# Fitting a helical minibinder to a DUF5339 protein

This site poses a problem of mixed chemistry. The helices of the DUF5339 domain-containing protein from Neisseria shayeganii display hydrophobic side chains among glutamines and acidic residues, so a binder must cover the greasy surface without stranding polar groups away from water. All structures and outcomes here are computed rather than measured, and real binding may differ.

Target sequence: MDLKTYLLPAVLCLPLAAAGQGVYPQCLRLVQDTWQLMAFIQVCDEKSLPSDAVLENVAEQMGKQIEICDRQLDESAQKRLQHDLSTYLERQQSRGIDENAVRRQCSNIDRTLDDMLKRYQSQTQGRP

Starting binder, 77 residues: MLKKIFKKFKEQAENIQLILIDLLVRFLEWLQFFGIMPPTPKTKKVIKMGKKMLEENSTDDFDEFLDEFEEEIEKNQ

A model of the two together, with the target as the first chain:
């Protein structure tokens, strides 16, 4: 069993890695938010959905985050993102996140989208 | 609104497009698993189209896939 210094130094720096993960966590959150938005649209009544202006603004900010993820994640990180999405969705299903779970959140759509918007605006503005 | 997000994904590299395809295939399967969307021949075709792209690591049919996906989602509302 060789000394695998390439892996061990990265693991031993985990406290710093949490602070230096780059944009990967934001990109994973982006695909999770896309799932959640689709679930709201499919499950919640149209009257529960926010205005078109709000939805268009969220979509615009998500689009900017998509561009950042495409530019800043290398190919291996993008493939890892696909894997982590699969894991996330399997976990959602195993936890019983069904139509009723989504329907219970329909009254929270406005706050949920506002939180998304705040996150994306902070992320895409480059930390002024 | 979803069309704007999907359009932005289409402008990205192939791996990003494959991420969206995987997301959408699994979303249709989730809807069918809980009985929100019936497993019609058209819906099965869309799922099969997406899975073929994922297996082949190819996005050649991405535009057609998105159009068919959006049509099925709109019909289910």
């Amino acid at each position: 069993m060789d000394l695998k210094t390439y892996l061990l130094p990265a693991v031993l720096c985990l406290p710093l890695a949490a602070a230096g993960q780059g944009v990967y966590p934001q990109c994973l959150r982006l695909v999770q938010d896309t799932w959640q938005l689709m679930a709201f649209i499919q499950v919640c009544d149209e009257k529960s959905l926010p205005s078109d202006a709000v939805l268009e603004n969220v979509a615009e900010q998500m689009g900017k985050q998509i561009e950042i993820c495409d530019r800043q994640l290398d190919e291996s990180a993008q493939k890892r993102l696909q894997h982590d999405l699969s894991t996330y969705l399997e976990r959602q299903q195993s936890r019983g996140i069904d139509e009723n779970a989504v329907r219970r959140q329909c009254s929270n759509i406005d706050r949920t989208l506002d939180d998304m918007l705040k996150r994306y605006q902070s992320q895409t503005q480059g930390r002024p | 609104m979803l069309k704007k997000i999907f359009k932005k994904f289409k402008e990205q590299a192939e791996n990003i497009q494959l991420i969206l395809i995987d997301l959408l295939v699994r979303f249709l399967e989730w809807l069918q698993f809980f009985g929100i969307m019936p497993p019609t021949p058209k819906t099965k075709k869309v799922i099969k189209m997406g899975k073929k792209m994922l297996e082949e690591n190819s996005t050649d049919d991405f535009d057609e896939f998105l159009d068919e996906f959006e049509e099925e989602i709109e019909k289910n509302q």

The binder's first helix lies along target A59 to E67, while its second runs from target Q78 across W35 and M38 toward D98. Each round makes substitutions in the incumbent, the best design so far.

## 1. Positions 15 and 22

Changing N to S at position 15 and D to S at position 22 is predicted to be severely damaging. In the incumbent's second helix, N15 rests against target Q78 and D22 grazes target Q82. Serine may be too short at either site, but the variant cannot be placed reliably, so its contacts are unknown.

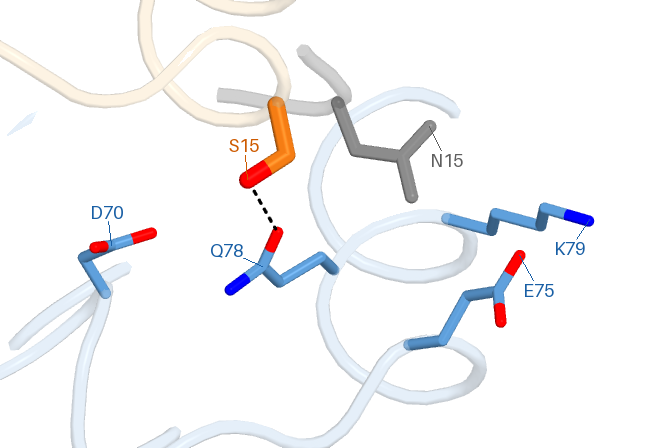
N to S at position 15, with the old side chain gray, the new one orange, and target D70, E75, Q78 and K79 blue. Only one of the repeated predictions is pictured each time, with dashes for its possible hydrogen bonds; the text goes by what most predictions agree on, which may be fewer bonds.

## 2. Positions 27 and 33

F to W at position 27 with F to M at position 33 gives a much poorer predicted binder. Binder F27 sits against target W35, M38 and A39, whereas F33 only brushes target Q93. No dependable binding mode remains. Tryptophan might crowd the hydrophobic patch, though either substitution could be responsible.

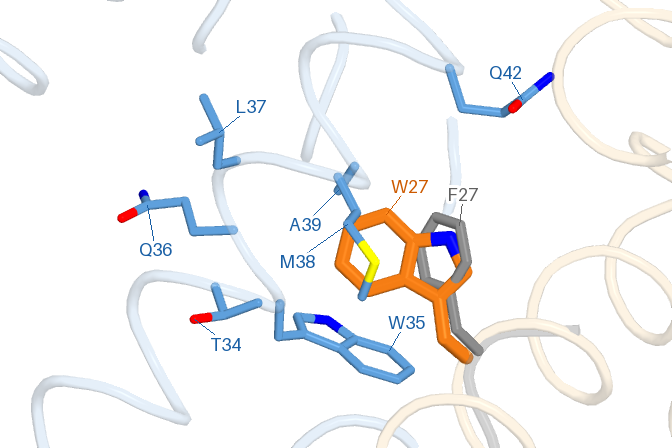
F to W at position 27, overlaid on the incumbent's pose near target W35, M38 and A39.

## 3. Positions 8 and 76

K to L at position 8 plus N to Q at position 76 is predicted to be highly damaging. First-helix K8 lies along target G63, I66 and E67 and forms a salt bridge with E67, while uncharged leucine reaches only G63. In the binder's fourth helix, Q76 loses the contact N76 makes with target Q42. Packing against target M38, M62 and Q78 also thins, so the missing bridge is just one plausible cause.

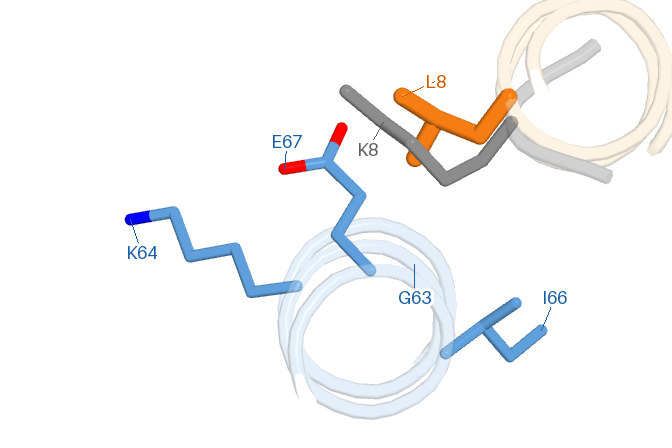
K to L at position 8, beside target G63, I66 and E67.

## 4. Positions 9 and 16

With F to L at position 9 and I to N at position 16, the design is a far poorer predicted binder. First-helix F9 covers target I66, and second-helix I16 lies against target D70 and Q78. Both substitutions remove nonpolar surface, which may explain why no convincing complex emerges.

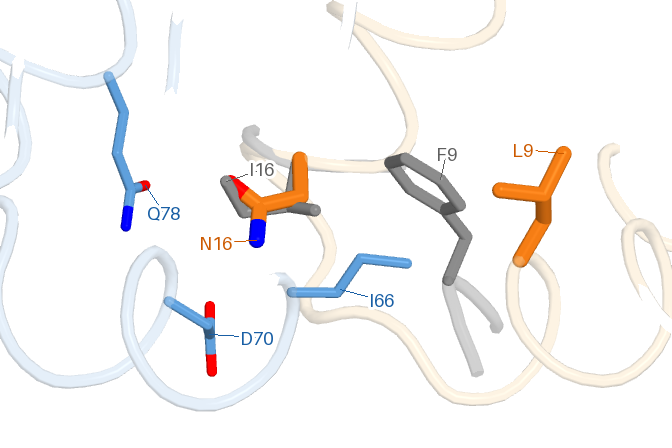
F to L at position 9 and I to N at position 16, overlaid on the incumbent's pose near target I66, D70 and Q78.

## 5. Position 13

A to M at position 13 is predicted to be strongly damaging. This binder loop residue keeps its backbone hydrogen bond to target D70 and adds packing there, while binder N15 gains a hydrogen bond to target Q78. However, binder L2 leaves target M38, and binder K8 stops packing against target I66 and E67. The added bulk may unseat the first helix, outweighing the local gains.

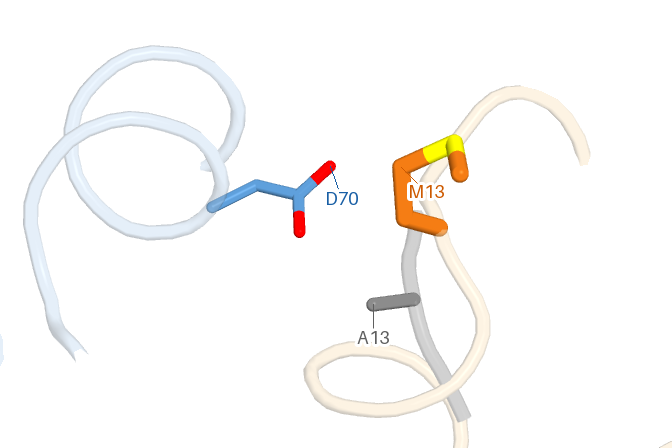
A to M at position 13, next to target D70.

## 6. Position 23

L to F at position 23 yields a much poorer predicted binder. From the middle of the second helix, L23 nestles among target T34, W35, M38 and L85, whereas the variant has no reliable placement. Both side chains are hydrophobic, so the ring's size and flat shape are the likely problem.

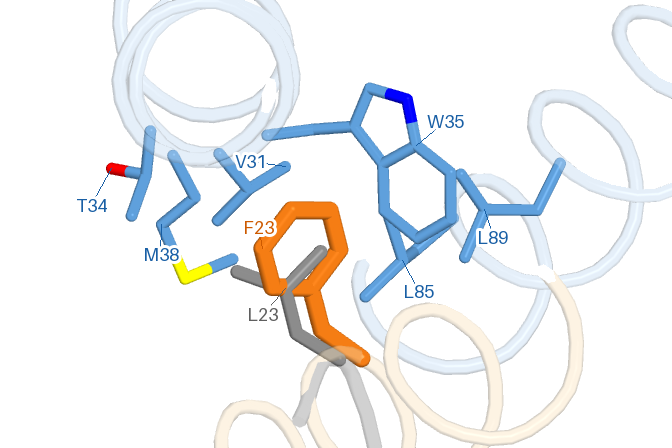
L to F at position 23, overlaid on the incumbent's pose among target T34, W35, M38 and L85.

## 7. Positions 15 and 27

Pairing N to V at position 15 with F to A at position 27 is predicted to be very damaging. The binding geometry becomes uncertain. Alanine would leave target W35, M38 and A39 less covered, and valine removes a polar group beside target Q78, but this round cannot separate the two.

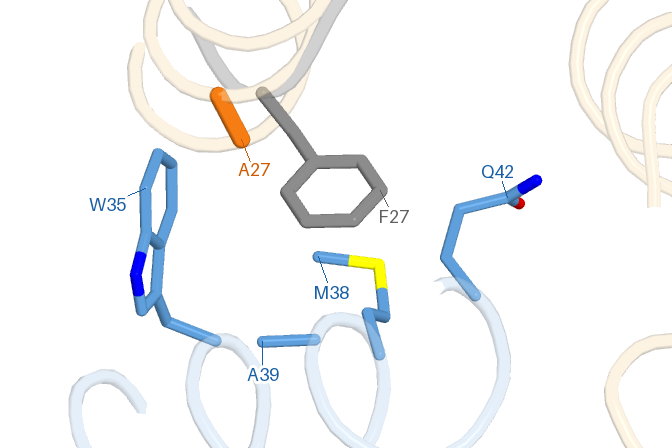
F to A at position 27, overlaid on the incumbent's pose near target W35, M38 and A39.

## 8. Positions 27 and 34

F to W at position 27 and F to Y at position 34 make a far poorer predicted binder. No trustworthy complex results. Tryptophan may again fit badly over target W35 and M38. Binder F34 lies against target D98, though, and an awkwardly placed hydroxyl there could also contribute.

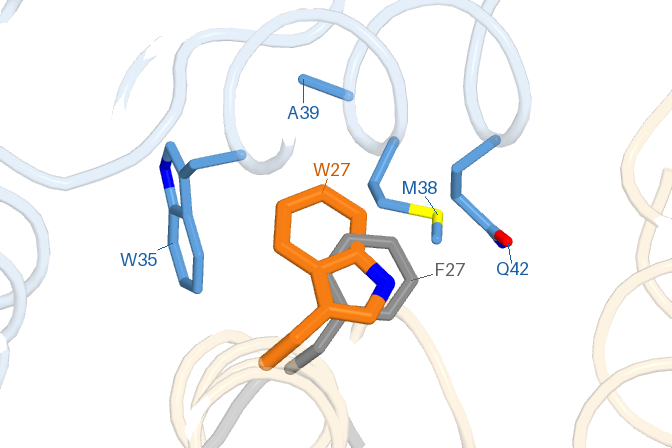
F to W at position 27, with target W35, M38, A39 and Q42.

## 9. Positions 2 and 27

L to F at position 2 with F to V at position 27 is predicted to be severely damaging. First-helix L2 touches target M38 and I41, so both substitutions alter the packing around M38, and the variant's placement is unresolved. Larger and smaller replacements for binder F27 now fare badly, suggesting a shape preference, although none is tested alone.

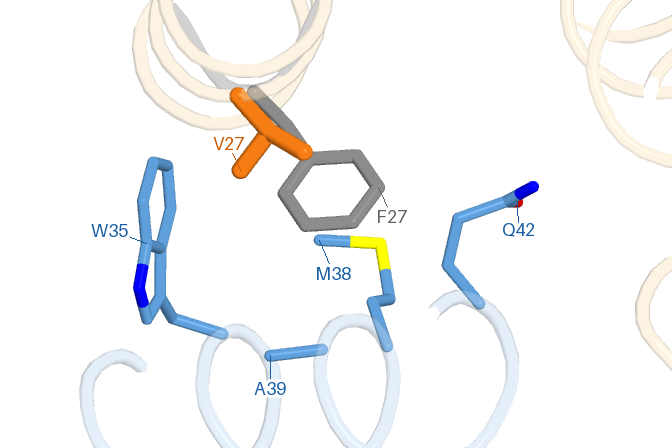
F to V at position 27, overlaid on the incumbent's pose near target W35, M38 and A39.

## 10. Position 15

On its own, N to V at position 15 produces a much poorer predicted binder. Valine still meets target Q78, but binder L2 loses target M38 and I41, and binder K8 loses target I66. A branched, nonpolar residue near the start of the second helix may disturb how the first is presented. The result in round 7 therefore need not come from position 27.

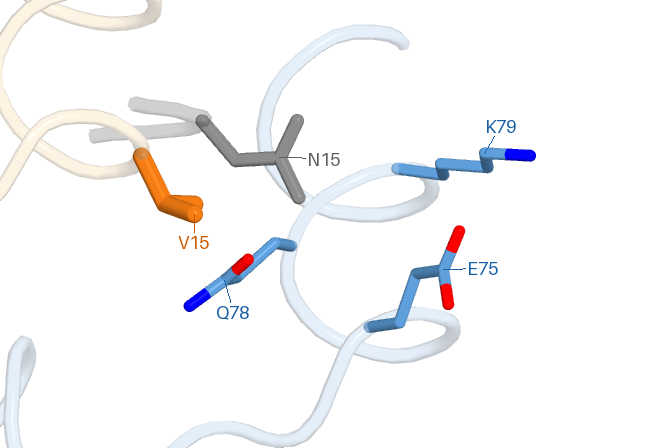
N to V at position 15, near target E75, Q78 and K79.

## 11. Position 26

R to V at position 26 is predicted to be highly damaging. Second-helix R26 hydrogen-bonds to target S86 and lies against S86 and L89. The variant has no well-defined docking, perhaps because valine lacks arginine's reach and is less suited to a helix.

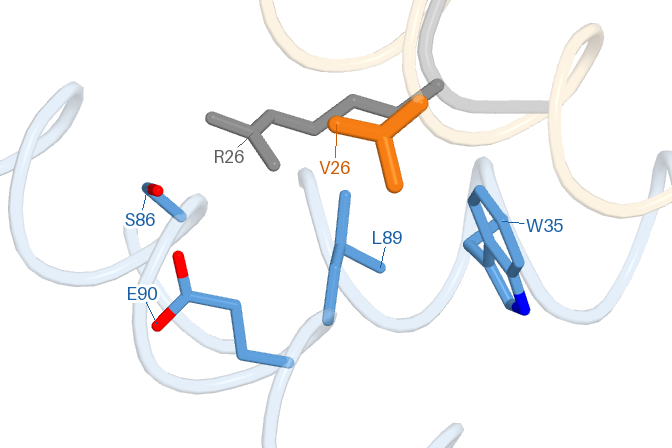
R to V at position 26, overlaid on the incumbent's pose near target S86 and L89.

## 12. Positions 5 and 16

I to V at position 5 plus I to Y at position 16 gives a far poorer predicted binder. In the first helix, the shorter V5 keeps target A59 but loses M62. Binder Y16 trades target D70 and Q78 for I66 and C69, amid mixed changes elsewhere. Either the lost methionine contact or the redirected bulk could be to blame.

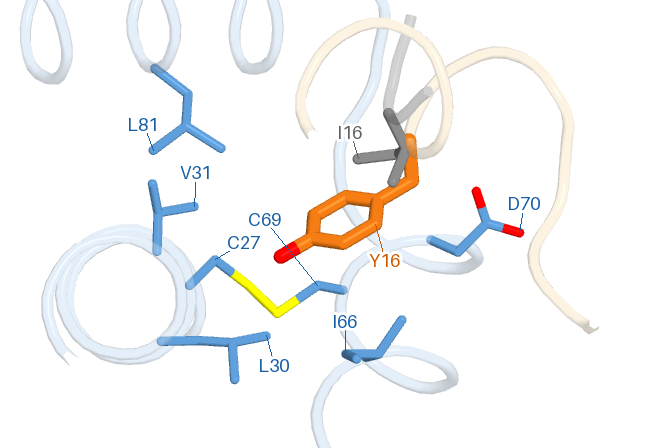
I to Y at position 16, with target I66, C69 and D70.

## 13. Position 4

K to Y at position 4 is predicted to be advantageous, and this variant becomes the incumbent. First-helix K4 forms a salt bridge with target E56 and touches A59, while tyrosine gives up the bridge and lies across A59 and E60. Exposed salt bridges often contribute little because water competes for both charges, so the ring's broad surface may be worth more. Binder K8 loses target I66, suggesting that contact is dispensable.

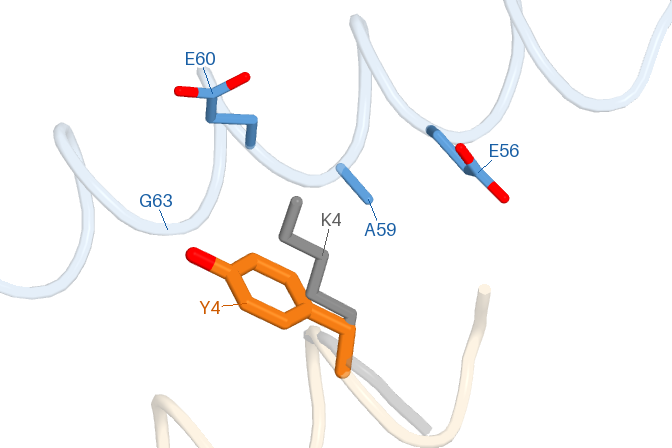
K to Y at position 4, beside target E56, A59 and E60.

## 14. Positions 1 and 23

Adding M to S at position 1 and L to I at position 23 to the Y4 incumbent is predicted to be strongly damaging. Terminal M1 covers target L37, L55 and A59, where serine makes no lasting contact. Binder L23 meets target V31, T34, W35, M38 and L85, but isoleucine merely skims T34. The binder shifts and loses its salt bridge to target E67, plausibly because one or both hydrophobic anchors loosen.

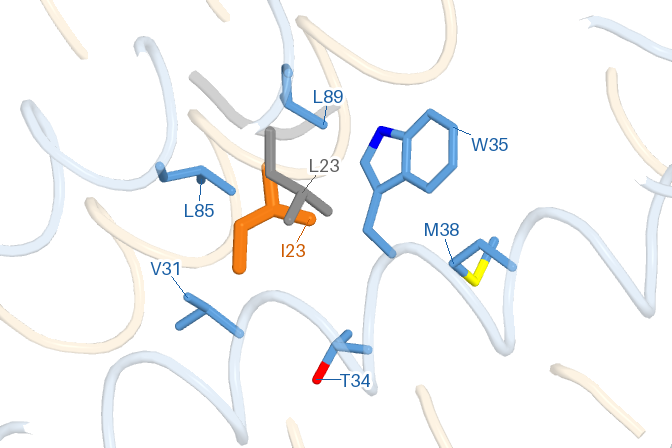
L to I at position 23, among target V31, T34, W35, M38 and L85.

## 15. Positions 19 and 22

I to V at position 19 with D to Q at position 22 gives a better predicted binder, and both are carried forward with Y4. In the second helix, V19 retains target L81 and Q82 and adds V31. Where binder D22 hardly reaches the target, the longer, neutral Q22 hydrogen-bonds to the backbone of target Q82 and rests against L85 and S86. Binder N15 gains a backbone hydrogen bond to target Q82, while binder R26 releases target S86. A closer fit seems likely, but neither substitution can be credited alone.

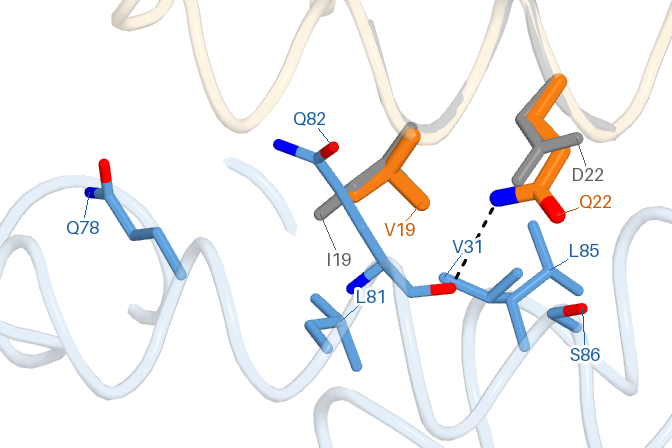
I to V at position 19 and D to Q at position 22, with target V31, L81, Q82, L85 and S86.

## 16. Positions 2 and 8

L to Q at position 2 and K to G at position 8 are together predicted to be severely damaging. The binder docks differently: position 2 moves from target M38 to the edge of Q93, and position 8 exchanges target G63 and the E67 salt bridge for a backbone hydrogen bond to Q42. Lost hydrophobicity, lost charge or glycine's flexibility could each dislodge the first helix.

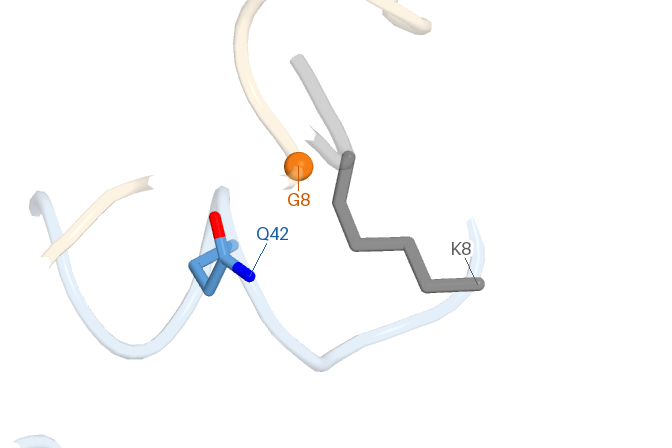
K to G at position 8 near target Q42, with the old binder overlaid on the new pose.

## What the predictions favor

The best design comes from round 15. It carries Y4, V19 and Q22 and is a far better predicted binder than the start, with a confidently modelled interface.

Final sequence: MLKYIFKKFKEQAENIQLVLIQLLVRFLEWLQFFGIMPPTPKTKKVIKMGKKMLEENSTDDFDEFLDEFEEEIEKNQ

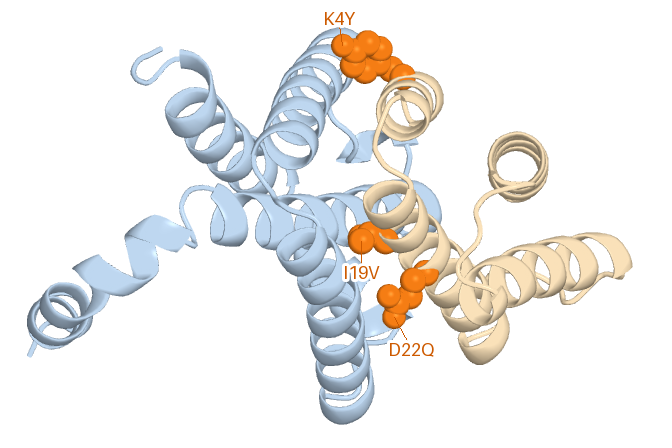
The final complex, with the target pale blue, the binder pale orange and the substituted side chains as orange spheres.

The predictions favor a closely fitted hydrophobic face on the binder's second helix: L23 and F27 over target W35 and M38, with W30 extending toward target V102. Beside it, they favor polar N15, long R26, and compact V19 paired with hydrogen-bonding Q22. Toward the binder's N terminus, the preferred arrangement has nonpolar M1, L2, I5 and F9, aromatic Y4 over target A59 and E60, and positive K8 opposite target E67.

The clearest things to avoid, each modelled alone, are methionine at loop position 13, phenylalanine at 23, and valine at 15 or 26. Replacing K8, I16 or F27 also looks risky, although that evidence comes only from paired substitutions.